# Antibody mutations at a helical site on a winged helix-turn-helix protein

A lysine stands out among the mostly small or nonpolar side chains of one helix in the target, a winged helix-turn-helix domain-containing protein from Microbacterium. The binder is an antibody Fv modelled against this helix and nearby loops. All structures and outcomes here are computed, so experiments could give different results.

Target sequence: MPVYAVPSLSPEVERAINVLGANAARLAVLGFIARHPGSLVSEIAEGTGLAVGTVKIHVSALTALEVLDPDPAVSVPYADRRGRHTRYTARVDALTAHYRDLGKLLGLTK

Starting Fv: VH: QVQLVQSGAEVKKPGASVKVSCKASGYTFTIYLSQWVRQAPGQGLEWMGEINPGDGETEYTENFKDRVTMTRDTSTSTVYMELSSLRSEDTAVYYCARIYFSDSDFVYFDVWGQGTLVTVSS VL: DIQMTQSPSSLSASVGDRVTITCGASENIKNALNWYQQKPGKAPKLLIYGASNLEDGVPSRFSGSGSGTDFTLTISSLQPEDFATYYCQNYWGSTYTFGQGTKVEIK

Modelled complex:
């Protein structure tokens, strides 16, 4: 009979996993944007080799996780950005914090 | 349970506009992009475009971009598709759908509305 | 827009037949292809995602294969509930175009 345990992880670690550890496509998208600030979805898809539909979903998720800065910002009324495609830049401070949270879990921080 | 419920059938004259609504429930409305697909009688599926309900960003096919406007209302979890300058060939069932993704980067339309018949006749 | 071309447009078959439907893409879409089933008066239902992955609850007689530009949906032993129209769809490009459909009718 298999026995399993549900891990008790902090909300901070769970968010870090969702950003950095959720799946390879999300990490590839994030890594491309980190190296190419201000990227369009089309540029991300071309650079990662992922389908545009896949990139759109991961960019939406990473924006909701507050690790991407969209331009124009989400707060800009959509009527004011008609015809403009959103460019994404990674928030290095947010990524660093998530990386540090995972390091703390693993006992790697001093 | 995830649901998309569309507004009722419409009868329009050529040159008019129609606005079809699609109310979402059972999921976080702002995360998943909403799709619009139409199907003329006896014809195939035609993807019209999508809207991101989080920020309102849209993508339309070339055939519709001059006549279609998609909007959303986050307070009611509802997306709208408005098609203007109607012609008889716009007679079709209009579906909304949710795009979904697997944890392995595959995407597909997993939940569809019931469809809204729009009839354009003189 | 990426053009998706299905063949045949329609076919007649008997219960128990092996049915093969093809879908060609106008450019390389890798495996970014889905198959949907639609019965009259109903919204489409997902069968296969990512060219070859069977959706939960879909019978194992359905299978998908192919990559790049040439894709195939196979029904190994046609059942009465399988008489429907089948559509392929790409999600590689910015527009998620469908094939024109293949109607499978009872002989």
């Amino acid at each position: 009979m298999p026995v399993y345990a549900v891990p008790s992880l902090s909300p901070e670690v769970e968010r870090a996993i969702n950003v950095l550890g959720a799946n390879a496509a999300r990490l590839a998208v994030l890594g491309f944007i980190a190296r190419h600030p201000g990227s369009l979805v089309s540029e991300i898809a071309e650079g990662t080799g992922l389908a545009v539909g896949t990139v759109k979903i991961h960019v939406s998720a990473l924006t909701a996780l507050e690790v991407l800065d969209p331009d124009p910002a989400v707060s800009v009324p959509y009527a004011d950005r008609r015809g403009r495609h959103t460019r994404y830049t990674a928030r290095v401070d947010a990524l660093t914090a998530h990386y540090r949270d995972l390091g703390k879990l693993l006992g790697l921080t001093k | 349970q995830v649901q998309l419920v569309q507004s009722g059938a419409e009868v329009k004259k050529p040159g008019a506009s129609v606005k079809v609504s699609c109310k979402a429930s059972g999921y976080t409305f702002t995360i998943y992009l909403s799709q619009w697909v139409r199907q003329a009688p006896g014809q195939g599926l035609e993807w019209m475009g999508e809207i991101n309900p989080g920020d309102g960003e849209t993508e339309y096919t070339e055939n519709f971009k001059d006549r279609v406007t998609m909007t959303r209302d986050t307070s009611t979890s509802t997306v709208y598709m408005e098609l203007s300058s109607l012609r008889s060939e716009d007679t079709a069932v209009y579906y909304c759908a949710r795009i979904y993704f697997s944890d392995s980067d595959f995407v597909y339309f997993d939940v569809w509305g019931q469809g809204t018949l729009v009839t354009v006749s003189s | 827009d990426i053009q998706m071309t299905q063949s045949p447009s329609s076919l007649s078959a008997s219960v128990g037949d092996r049915v093969t439907i093809t879908c060609g893409a106008s450019e390389n879409i890798k495996n970014a292809l889905n198959w949907y089933q639609q019965k009259p008066g109903k919204a489409p239902k997902l069968l296969i995602y990512g060219a070859s992955n069977l959706e939960d609850g879909v019978p194992s007689r359905f299978s998908g294969s192919g990559s790049g530009t040439d894709f195939t949906l196979t029904i190994s032993s046609l059942q009465p509930e399988d008489f429907a129209t089948y559509y392929c769809q790409n999600y590689w490009g910015s527009t998620y175009t469908f094939g024109q459909g293949t109607k499978v009718e009872i002989k």

Heavy- and light-chain residues carry the prefixes H: and L:, and target residues have none. Numbering is sequential along each chain. Initially, H:Glu50 forms a salt bridge with that lysine, Lys56, CDR-H3 lies against Ile57 and Thr54, and CDR-L3 covers Gly49 through Gly53. Each mutant is compared with the parent sequence, the best design up to that point.

## The light chain at Ala51 and Gly53

L:A32I+L:Y96L is expected to reduce affinity sharply. L:Ala32 only grazes Ala51 in the parent, while L:Tyr96 rests on Gly53. The mutant cannot be placed reliably, so its contacts are unknown, although leucine may cover the exposed glycine backbone less well than a flat ring.

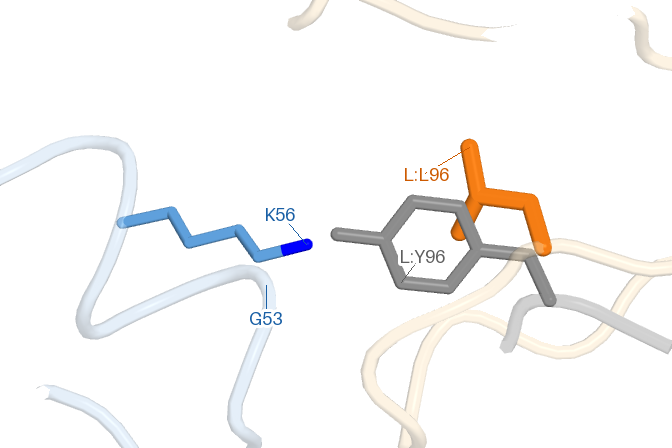
L:Y96L near Gly53 and Lys56, with the old side chain in gray, the new one in orange and target residues in blue. These views use one predicted model apiece and draw its polar contacts as dashes; some don't hold up in repeat predictions, and the text doesn't count them.

With L:A32T+L:Y91I, predicted affinity is essentially unchanged, and the parent is retained. L:Thr32 stays at the edge of Ala51. L:Ile91 gives up the tyrosine's packing on Ala51 and its backbone hydrogen bond to Gly53, suggesting that these contacts are dispensable.

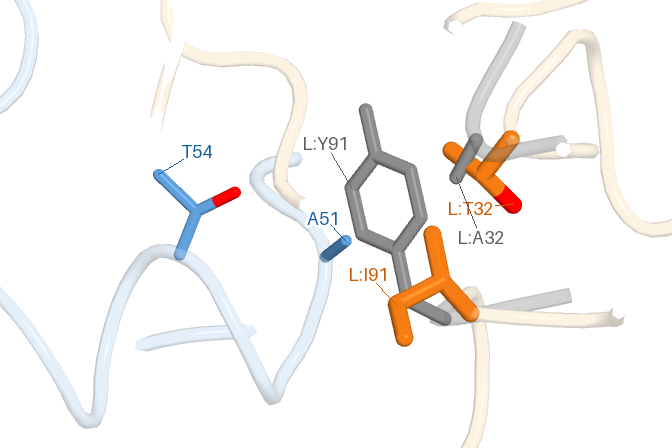
L:Y91I+L:A32T beside Ala51 and Thr54.

## The Lys56–Ser60 face and its flanking loops

H:L33F+H:I99L improves the modelled interface and becomes the parent sequence. Whereas H:Leu33 lies against Lys56, the phenylalanine reaches Ile57 and Ser60, plausibly covering more of the helix. Position 99 stays on Ile57. H:Glu59 gains a salt bridge to Lys56, while the H:Asp55–Arg81 salt bridge and H:Glu57 packing on Tyr78 disappear. The two mutations share the credit.

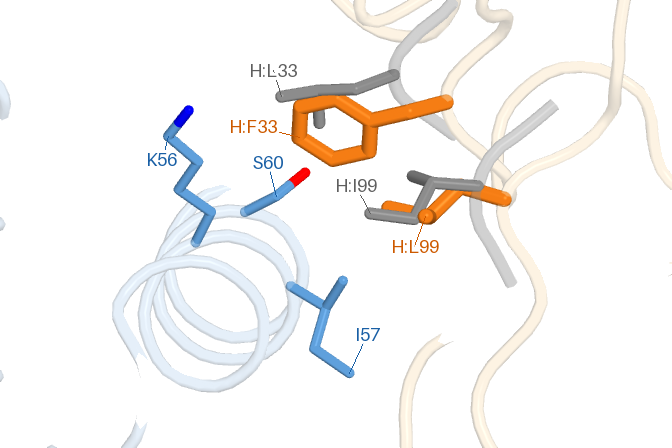
H:L33F+H:I99L with Lys56, Ile57 and Ser60.

For H:F101M+L:Y91R+L:G93F, the modelled interface deteriorates severely. No dependable binding arrangement emerges. The mutations remove a ring from Ile57, put a charge beside Ala51 and add bulk where glycine skims Val52 and Gly53, and any of these could be responsible.

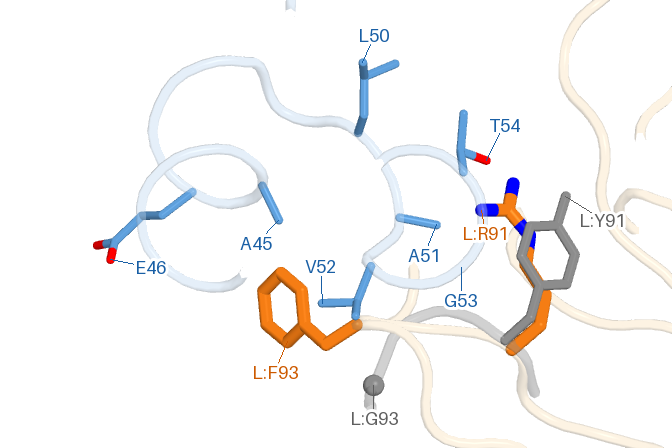
L:Y91R+L:G93F laid onto the earlier design's pose, near Ala45, Glu46 and Leu50 through Thr54.

A large loss of affinity is also expected from H:E50W+L:W92I+L:S94W. In the parent, H:Glu50 pairs with Lys56, L:Ser94 makes a backbone-mediated hydrogen bond to it, and L:Trp92 spans Gly49 to Ala51. The mutant's placement is uncertain, but it trades an acid and a small polar residue near the lysine for bulky rings.

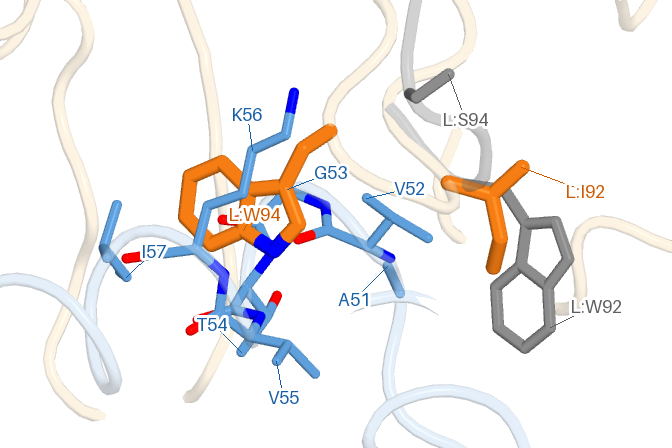
L:W92I+L:S94W laid onto the earlier design's pose, beside Ala51 through Ile57.

H:F33L+L:Y91V is expected to reduce affinity. Leucine falls back from Ile57 and Ser60 to Lys56, L:Val91 only brushes Ala51 through Gly53, and L:Trp92 leaves Gly49. New H:Ile31 contacts with Ser60 and Ala61 apparently do not compensate.

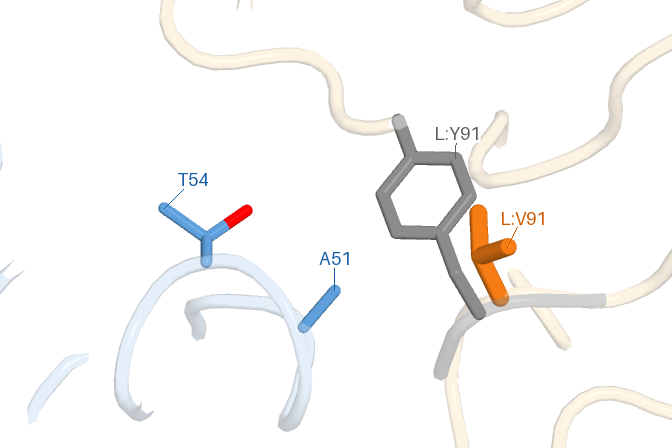
L:Y91V beside Ala51 and Thr54.

The modelled interface likewise deteriorates with H:F33I+L:S94T. Isoleucine also retreats to Lys56, and L:Thr94 exchanges the hydrogen bond to that lysine for packing on Val52. The H:Asn52–Ser60 and H:Glu59–Lys56 interactions vanish, although H:Ile31, H:Asp55 and H:Val107 gain contacts. Aliphatic residues at H:33 seem to cover this face less well.

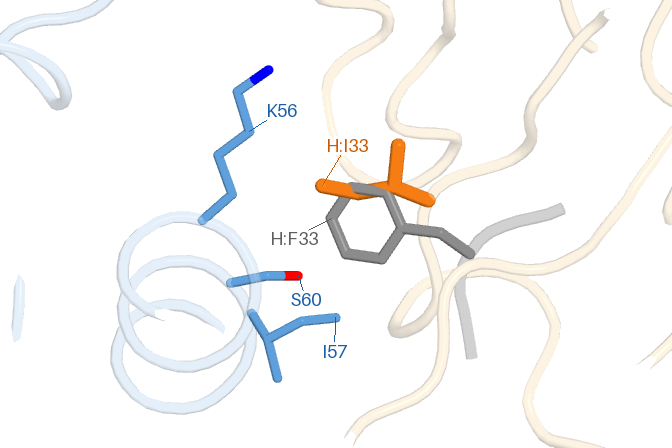
H:F33I against Lys56, Ile57 and Ser60.

L:G93N+L:S94T is expected to reduce affinity greatly. The model finds no trustworthy complex. L:Gly93 sits between residues that hydrogen-bond to Val52 and Lys56, so a side chain there might crowd the target or distort the loop.

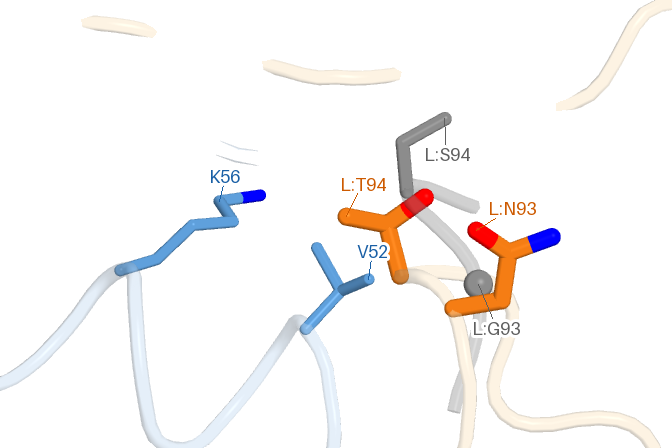
L:G93N+L:S94T near Val52 and Lys56.

## CDR-H3 at Asn23 and His58

H:D105N is expected to enhance affinity and is carried forward. Like the aspartate, asparagine hydrogen-bonds to Asn23 and His58, packs against Ala25 and Thr54, and makes a backbone hydrogen bond with Thr54. Elsewhere, H:Asp55 picks up Val74. The unchanged local contacts do not explain the gain, though a neutral amide may be less costly to bury than a carboxylate.

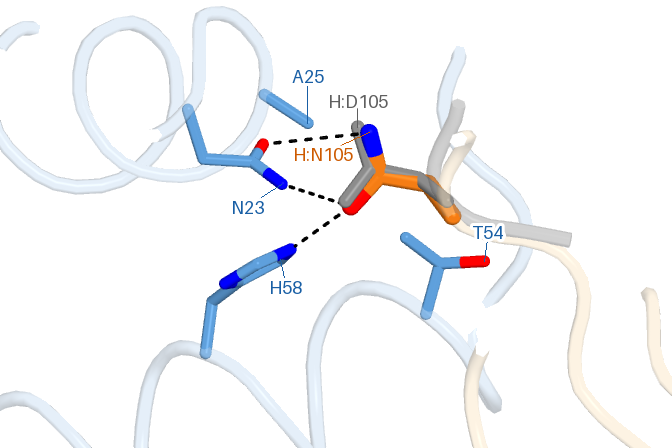
H:D105N among Asn23, Ala25, Thr54 and His58.

## CDR-H2 and neighboring positions

With H:T58I+H:E59Q+L:G93I, the modelled interface deteriorates markedly. In the current parent, H:Thr58 and H:Glu59 only lightly touch Tyr78 and Lys56, respectively. No reliable geometry is obtained for the mutant, which removes a charge near the lysine and again replaces L:Gly93.

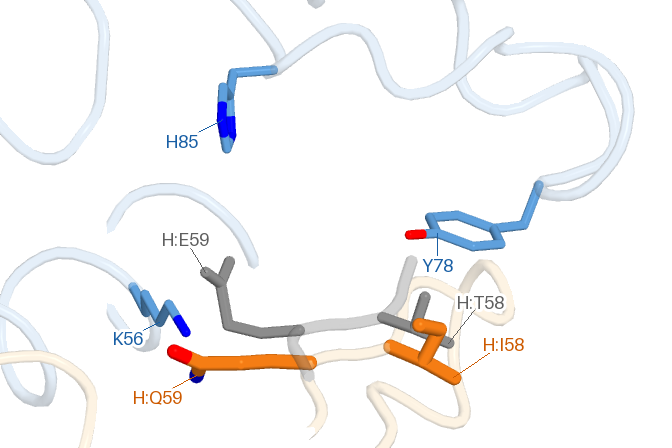
H:T58I+H:E59Q near Lys56, Tyr78 and His85.

H:D55N+H:G56L+H:Y100F leaves expected affinity about level and is not adopted. H:Asn55 keeps the aspartate's contact with Val74, H:Leu56 just reaches Tyr78, and position 100 has no consistent target contact with either ring. These peripheral positions appear tolerant.

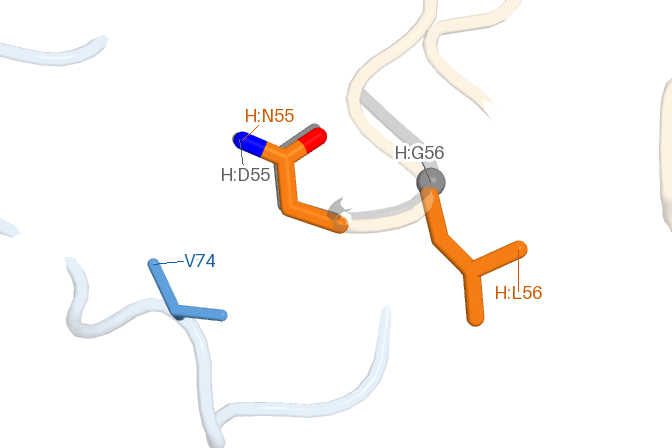
H:D55N+H:G56L near Val74.

H:N52W alone is expected to reduce affinity drastically. Asparagine hydrogen-bonds to Ser60, whereas the tryptophan mutant has no credible modelled complex. The indole is probably too large for this small polar contact.

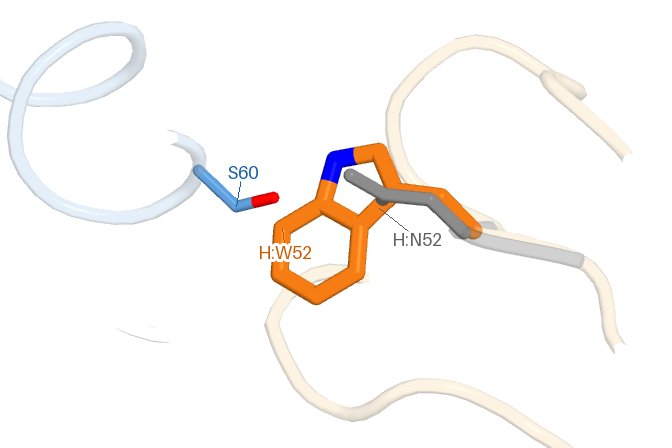
H:N52W beside Ser60.

H:E50V+H:F101H also makes the modelled interface deteriorate steeply. Its arrangement is unresolved. Valine cannot supply the salt bridge to Lys56, and histidine is a more polar partner for Ile57 than phenylalanine, so either mutation could contribute.

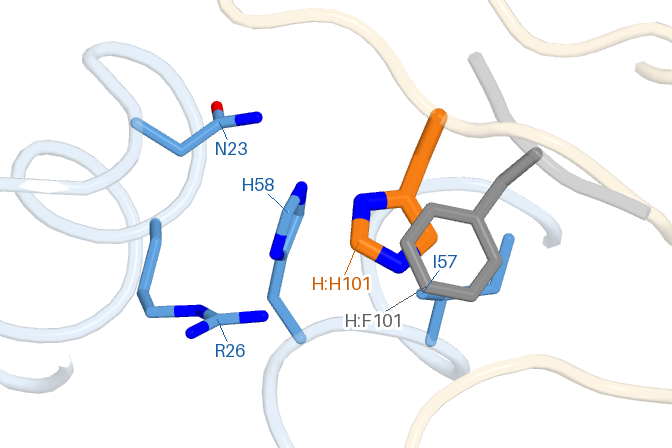
H:F101H near Asn23, Arg26, Ile57 and His58.

Reduced affinity is expected for H:N52D+H:Y100I+L:S94T. H:Asp52 preserves the Ser60 hydrogen bond, position 100 remains out of contact, and L:Thr94 adds Val52 while keeping its bond to Lys56. H:Phe101 gains His58, and H:Asp103 loses a backbone hydrogen bond with Asn23. These modest shifts offer no clear explanation.

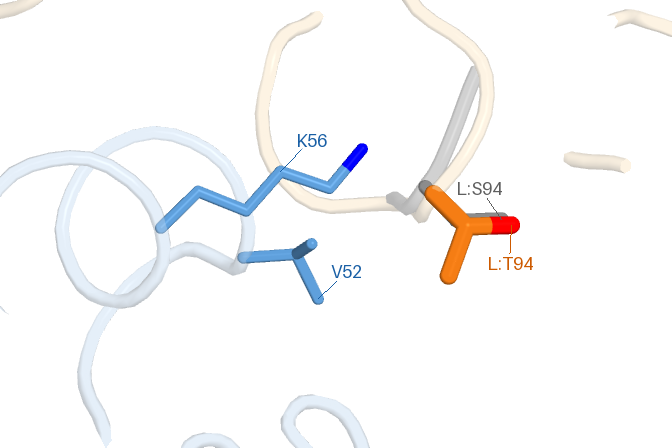
L:S94T with Val52 and Lys56.

## Side chains along the central helix

H:F33L+H:F101V is expected to reduce affinity substantially. H:Phe33 spans Lys56, Ile57 and Ser60 in the current parent, but leucine retains only Lys56. H:Val101 still meets Ile57, with a smaller side chain. Losing both rings probably thins the packing, despite added contacts from H:Ile31, H:Glu50 and H:Val107.

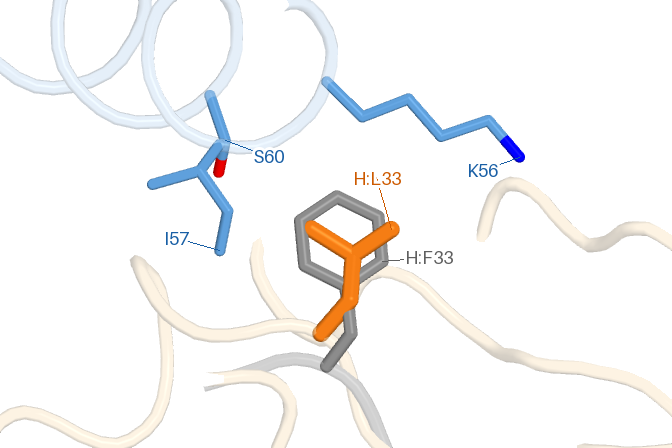
H:F33L against Lys56, Ile57 and Ser60.

The modelled interface deteriorates heavily with H:F33H+H:N105Y+L:Y91W. The mutant cannot be positioned with confidence. It makes the ring over Ile57 more polar, enlarges the residue beside Ala51, and puts tyrosine where a compact amide bridges Asn23 and His58. Their separate effects are unknown.

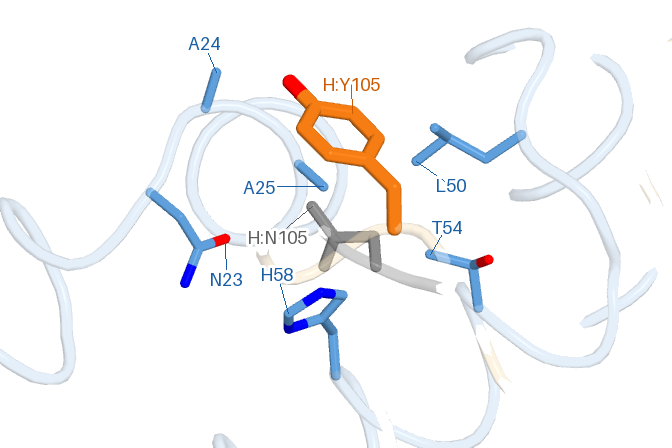
H:N105Y near Asn23, Ala24, Ala25, Leu50, Thr54 and His58.

H:G54L+H:V107L+L:Y91A is expected to enhance affinity and becomes the parent sequence. H:Leu107 packs against Gly53, which valine only skims, and H:Leu54 adds light contact with Ser60 and Ala64. L:Ala91 gives up the Gly53 hydrogen bond and most contact with Ala51. The H:Asp55–Val74, H:Glu57–Thr86 and H:Leu99–Ile57 contacts also lapse. The longer leucine may fit better over the glycine, but no mutant isolates its effect.

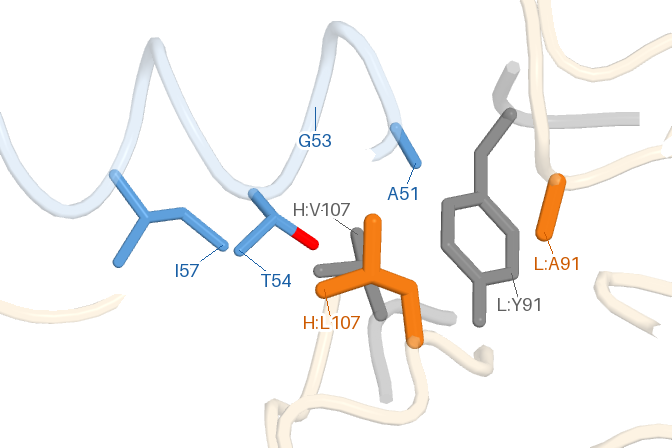
H:V107L+L:Y91A around Ala51, Gly53, Thr54 and Ile57.

With H:N52W+H:P53T, predicted affinity falls sharply, and the parent is retained. H:Pro53 has no consistent target contact, while H:Asn52 bonds to Ser60. Again no reliable complex forms in the model, as with H:N52W alone.

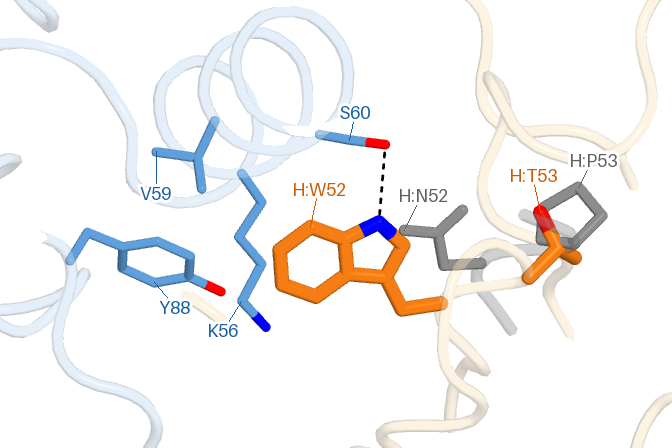
H:N52W+H:P53T near Lys56, Val59, Ser60 and Tyr88.

## The resulting interface

The best design carries H:L33F+H:G54L+H:I99L+H:D105N+H:V107L+L:Y91A. Its expected affinity is far higher than that of the starting Fv, although its modelled interface is only moderately certain.

Final Fv: VH: QVQLVQSGAEVKKPGASVKVSCKASGYTFTIYFSQWVRQAPGQGLEWMGEINPLDGETEYTENFKDRVTMTRDTSTSTVYMELSSLRSEDTAVYYCARLYFSDSNFLYFDVWGQGTLVTVSS VL: DIQMTQSPSSLSASVGDRVTITCGASENIKNALNWYQQKPGKAPKLLIYGASNLEDGVPSRFSGSGSGTDFTLTISSLQPEDFATYYCQNAWGSTYTFGQGTKVEIK

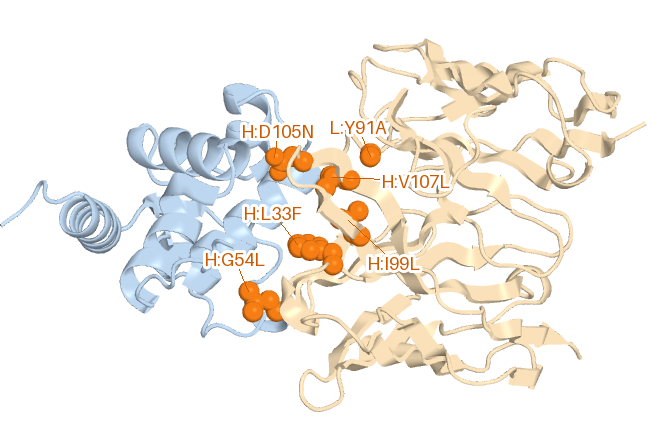
The final complex, with the target in pale blue, the binder in pale orange and side chains that differ from the start as orange spheres.

The predictions favor acids at H:50 and H:59 to pair with Lys56, and phenylalanines at H:33 and H:101 to cover Ile57. They favor compact neutral amides at H:52, facing Ser60, and H:105, between Asn23 and His58. H:Leu107 over Gly53 and L:Trp92 along Leu50 to Val52 complete the core, with H:Glu57 and H:Thr58 meeting Tyr78 at the edge. L:91 need not be aromatic.

The clearest thing to avoid is tryptophan at H:52. Evidence from combined mutations also argues against shrinking either phenylalanine or making it polar, removing the acids near Lys56, and enlarging L:Gly93 or L:Ser94.